A binder at this site had to cover exposed leucine, valine and aromatic side chains while also satisfying the polar and charged groups scattered among them, across both helices and loops. The target was a DSP-PTPase phosphatase fused to NAD+ kinase domain-containing protein from Pseudomonadota, possibly represented here by a single domain.

Target sequence: MSKTETHSLLNFFAPTELIGTSGQPSPAQLEDVARSGYTTVVNLAMHDSNPAVAEEGHLVSGLGMDYIHLPIPFNAPETKHLRRFCQIMDVLAEDKVLVHCAVNARVSAFIYKYLTLRRGYSDDAATSPLLAEWRSQIEGGQYSQWQVILDAPEEALE

Starting nanobody (VHH): QVQLQESGGGLVQPGGSLRLSCAASGFTFDYGFMYWVRQAPEKGLEWVSTILLRSNSAYYKDSVKGRFTVSRDNAKNTLYLQMNSLKPEDAAQYYCARRYDSNSDPEYRGQGTQVTVSS

All structures and binding outcomes below were computed, not measured. Each candidate added a substitution to the incumbent, the best design up to that point. Residues are numbered sequentially along each chain, not by an antibody scheme.

## Candidate 1: F33V

As far as binding the target went, F33V was predicted to be detrimental. In CDR1, F33 had rested against target L130 and E133. The variant could not be placed reliably, so it is only an inference that valine was too short to replace the ring.

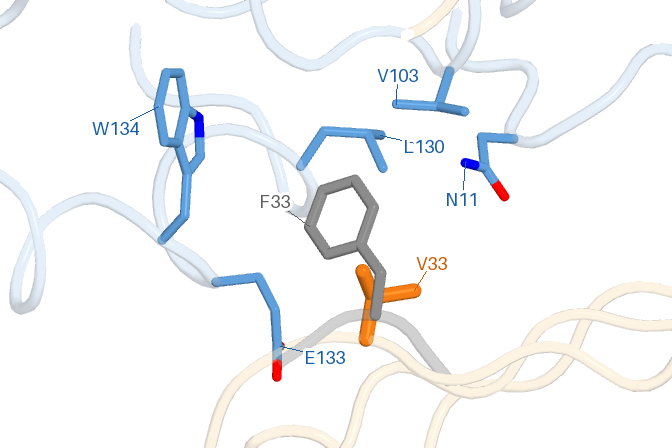
F33V overlaid on the earlier pose near target L130 and E133, with the old side chain gray, the new one orange and target residues blue. The close-ups each come from a single predicted structure, whose polar contacts are dashed; the text follows the consensus of the predictions, so the two can differ.

## Candidate 2: Y100G

The thing to know about Y100G is that it weakened the modelled interaction. This CDR3 tyrosine had lain against target W134, Q137 and Y143 and hydrogen-bonded to Q137. No dependable pose emerged, but glycine presumably gave up that packing and may have loosened the loop.

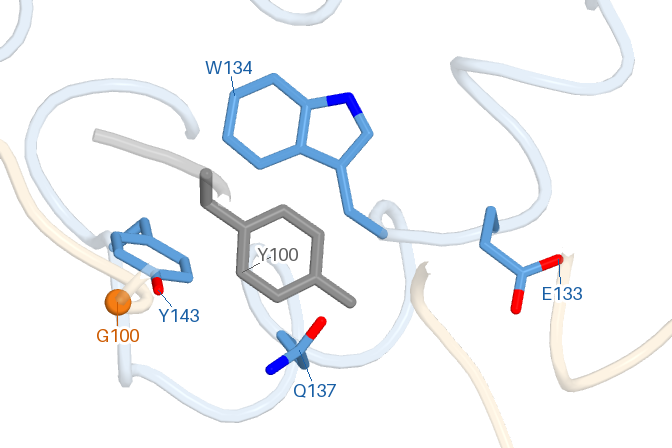
Y100G overlaid on the earlier pose beside target W134, Q137 and Y143.

## Candidate 3: R54N

For the R54N variant, predicted binding was weaker than the incumbent's. R54 in CDR2 had made a backbone hydrogen bond to target E133 and a further hydrogen bond to target S136. The variant's placement was uncertain, leaving the loss unexplained.

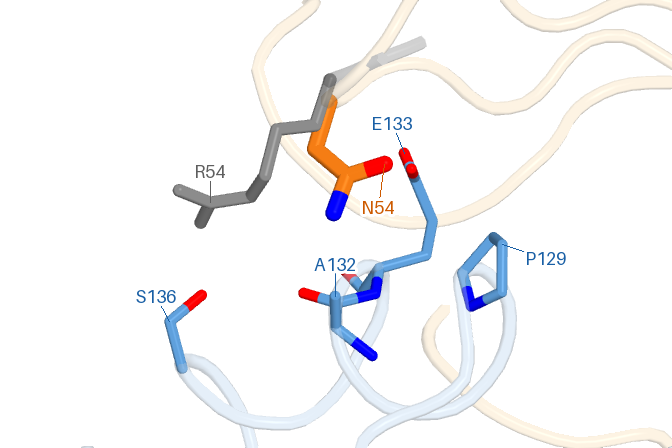
R54N overlaid on the earlier pose near target E133 and S136.

## Candidate 4: Y35L

The computed affinity of Y35L, set against the incumbent, came out behind. Y35 in CDR1 had leaned on target L10. Leucine may have lacked the ring's reach or shape, though there was no trustworthy pose to confirm this. The starting design remained the incumbent.

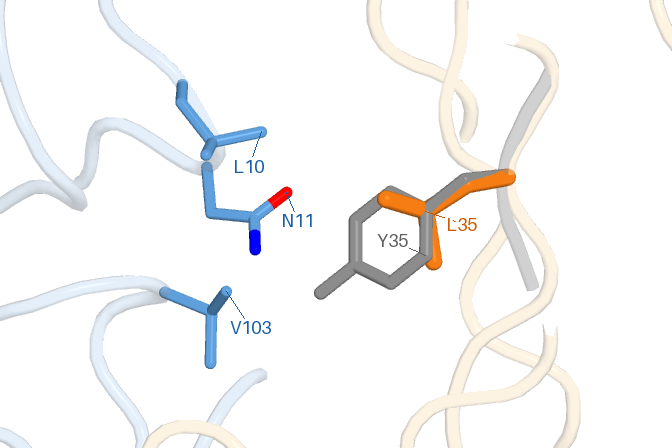
Y35L overlaid on the earlier pose with target L10, N11 and V103.

## Candidate 5: N103D

For predicted binding, N103D was beneficial. The CDR3 asparagine had only grazed target M46, D48, S49, N50 and R106. Aspartate formed a hydrogen bond to target S49 and a salt bridge with target R106, so adding a negative charge at nearly the same size probably secured a loose contact. N103D was carried forward.

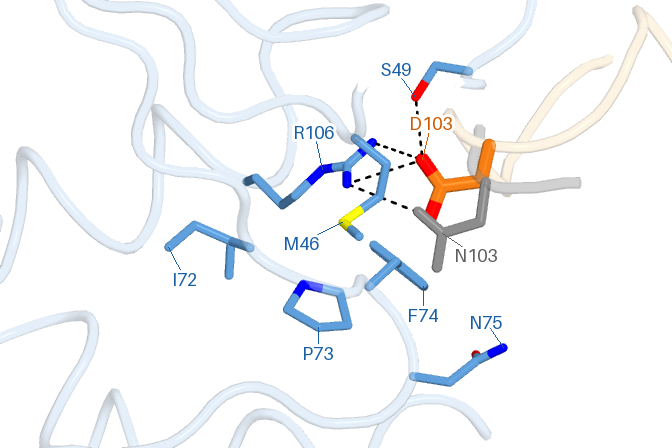
N103D among target M46, S49, F74 and R106.

## Candidate 6: D101F

D101F greatly strengthened the modelled interaction and was kept. In CDR3, aspartate had sat against target F74, whereas phenylalanine nestled among target A105, L130, E133, W134 and Y143. This largely nonpolar pocket plausibly rewarded burial of an aromatic ring.

The pose also shifted. Framework E46 met target S8, while framework W47 gained a backbone-to-backbone hydrogen bond with that serine and contact with target L9. Binder F33, L52 and Y100 lost their packing against target E133, L130 and Y143, respectively.

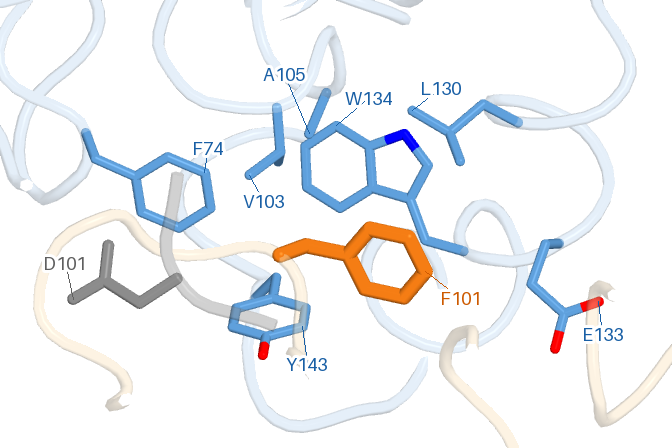
D101F, with the old binder overlaid on the new pose, among target F74, A105, L130, W134 and Y143.

## Candidate 7: R54K

The R54K variant was expected to bind on par with the incumbent and was not adopted. Lysine preserved the positive charge, the backbone hydrogen bond to target E133 and the bond to target S136. Framework D62 lost a hydrogen bond to target H7 at no evident cost.

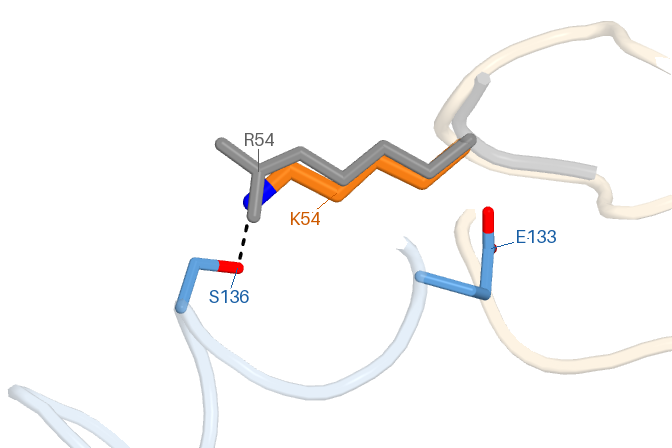
R54K beside target E133 and S136.

## Candidate 8: R54T

The predicted affinity of R54T came out even with the incumbent's, so arginine stayed. Threonine kept the backbone bond to target E133 and traded the hydrogen bond to target S136 for another to E133. In this background, neither length nor charge seemed necessary. Asparagine had been tried before the pose shifted, so its result was not directly comparable.

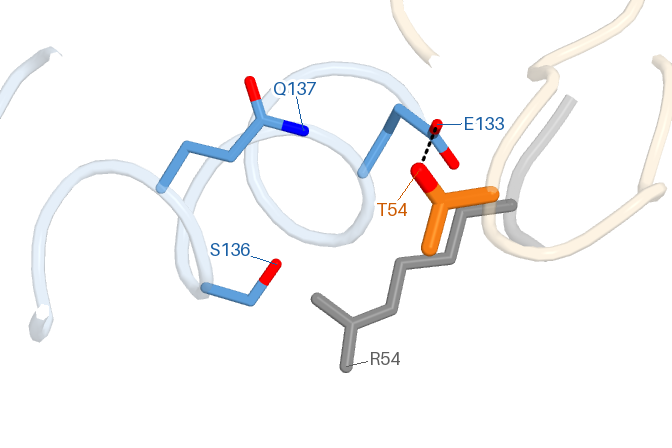
R54T near target E133, S136 and Q137.

## Candidate 9: R99H

In terms of computed binding, R99H was detrimental. Both side chains at this CDR3 position touched target V103, but only arginine hydrogen-bonded to the backbone of target N50. Histidine was probably too short to do both.

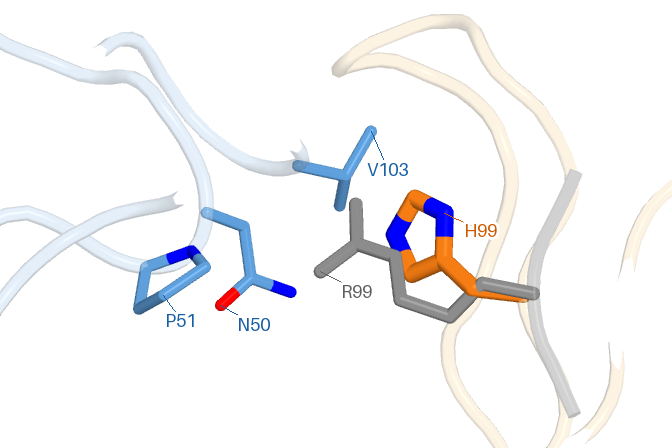
R99H with target N50, P51 and V103.

## Candidate 10: T50N

T50N left the predicted strength of the interaction about the same and was not retained. Like threonine, asparagine at this CDR2 position hydrogen-bonded to target N11.

Changes elsewhere may have balanced out. Binder L52 and R54 gained packing against target L130 and E133, respectively, and binder D62 bonded to target S8. Meanwhile, binder Y35 left target L10, and binder E46 and W47 lost their packing and backbone bond, respectively, with target S8.

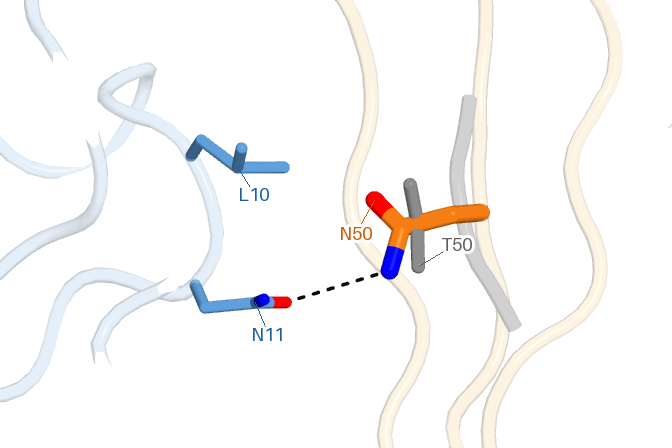
T50N, with the old binder overlaid on the new pose, beside target L10 and N11.

## Candidate 11: T50Y

With T50Y, modelled binding was weaker than the incumbent's. Tyrosine lay against target N11 and hydrogen-bonded to its backbone. Binder Y35, E46 and W47 lost the same contacts as in the neutral T50N, so those losses alone did not explain the result. The ring may have been too bulky for a position that suited small polar residues.

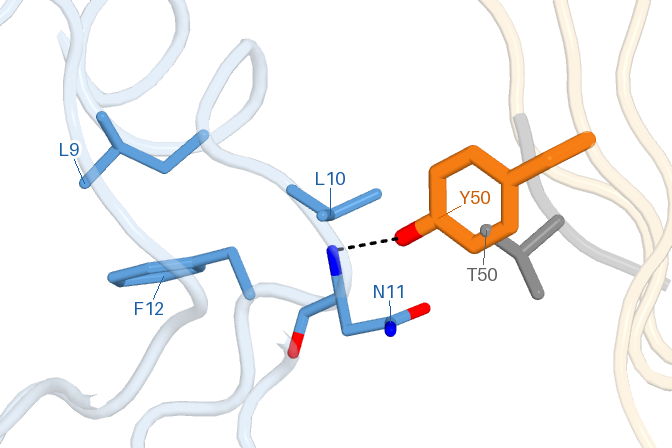
T50Y alongside target L9, L10, N11 and F12.

## Candidate 12: Y59N

Set against the incumbent, Y59N came out even in predicted affinity and was not taken forward. The CDR2 tyrosine had contacted target N11 and P129, while asparagine found no lasting partner. The same Y35, E46 and W47 contacts disappeared from the binder again, but its F101 gained a backbone hydrogen bond to target Y143, which perhaps compensated.

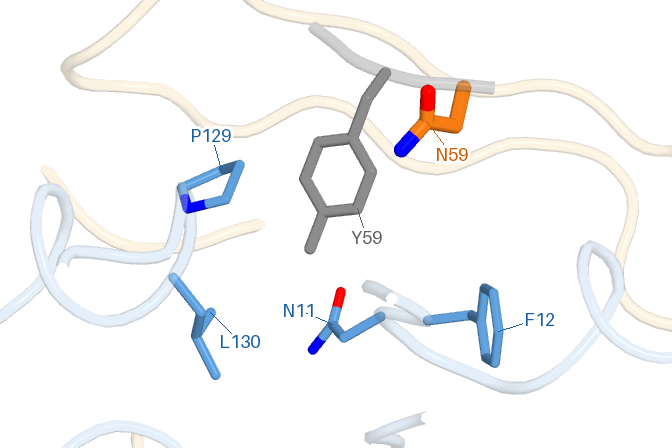
Y59N near target N11, F12, P129 and L130.

## Candidate 13: L52R

As far as predicted binding went, L52R was severely detrimental. Leucine in CDR2 had fitted against target P129 and E133. Arginine contacted target L130 and E133 and hydrogen-bonded to target N11, but no longer covered P129. The likely cost was confining a long, charged group beside nonpolar surface.

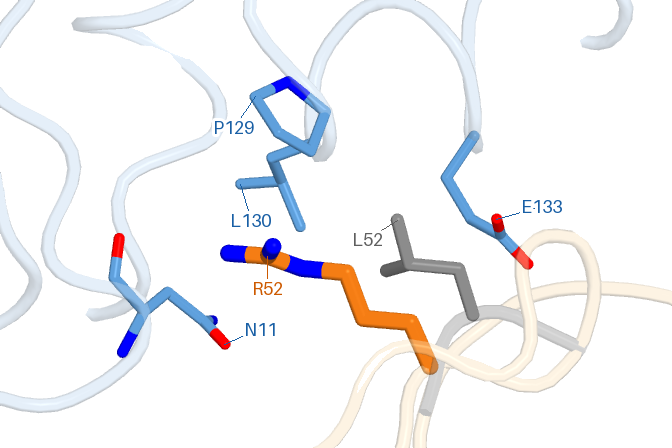
L52R among target N11, P129, L130 and E133.

## Candidate 14: Y100T

The point about Y100T is that it strengthened the computed interaction, and it joined the incumbent. Tyrosine and threonine both merely brushed target V103 and Y143, so contacts did not explain the gain. The ring had already lost the packing it made when glycine was tried, and a compact, branched residue may have supported CDR3 better in the shifted pose.

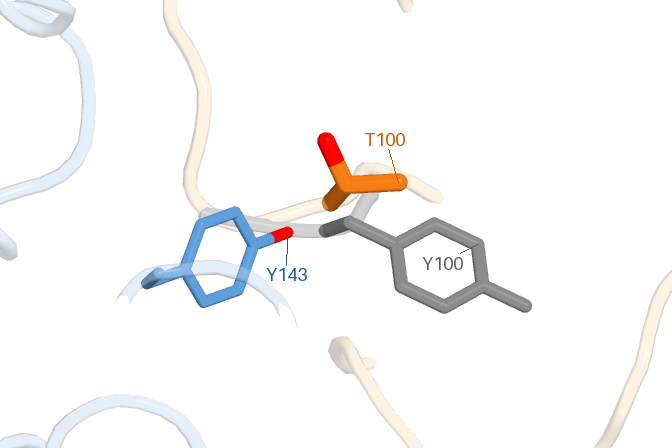
Y100T beside target Y143.

## Candidate 15: Y31D

The Y31D variant was predicted to bind more strongly than the incumbent and replaced it. In CDR1, tyrosine had rested on target Q142, whereas aspartate hydrogen-bonded to target Q137, Q142 and Y143. Their amide and hydroxyl donors plausibly suited a carboxylate. Binder L52 also regained target L130, and binder F101 added packing against target Q137 and a backbone bond to target Y143.

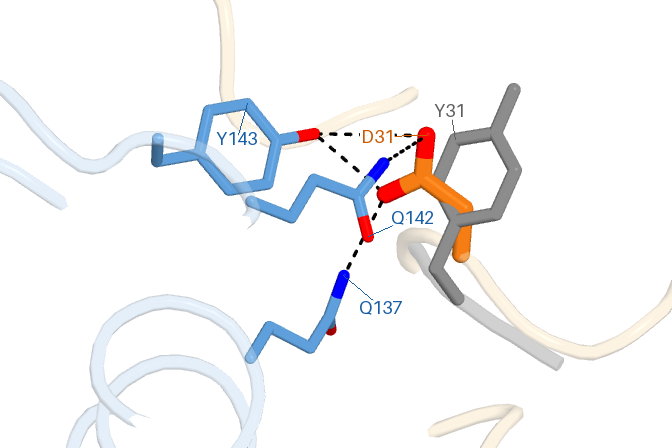
Y31D with target Q137, Q142 and Y143.

## The best design and what the target favored

The best design carried Y31D/Y100T/D101F/N103D. It had a confidently modelled interface and was predicted to bind far better than the start.

Final sequence: QVQLQESGGGLVQPGGSLRLSCAASGFTFDDGFMYWVRQAPEKGLEWVSTILLRSNSAYYKDSVKGRFTVSRDNAKNTLYLQMNSLKPEDAAQYYCARRTFSDSDPEYRGQGTQVTVSS

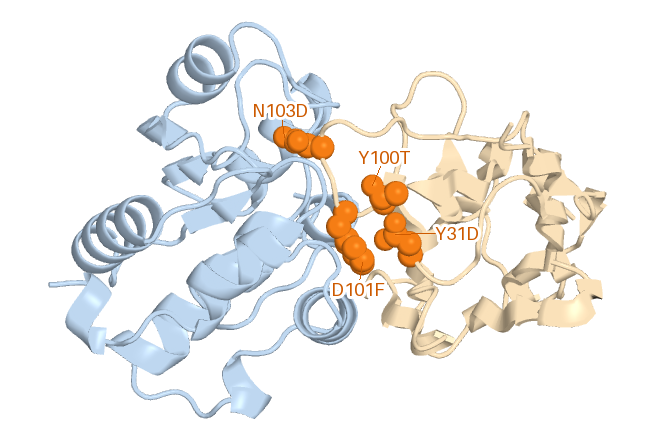
The whole final complex, with the target pale blue, the binder pale orange and the side chains of Y31D/Y100T/D101F/N103D as orange spheres.

The predictions favored an aromatic anchor flanked by polar contacts. Binder F101, which brought the largest gain, occupied the pocket around target L130, W134 and Y143. Aspartate suited binder position 103, facing target S49 and R106, and position 31, facing target Q137, Q142 and Y143. The binder's CDR2 backbone held target E133, while framework W47 lay along target residues 8 to 11.

Elsewhere on the binder, the predictions favored nonpolar leucine at 52, arginine's reach at 99, a small polar residue at 50 and, with F101 in place, threonine at 100. The rings at 33 and 35 were preferred to the smaller replacements tried in the starting design. Position 59 tolerated asparagine, and 54 accepted lysine or threonine. The main thing to avoid was arginine at 52, followed by tyrosine at 50, histidine at 99 and, at least in the starting background, glycine at 100 or asparagine at 54.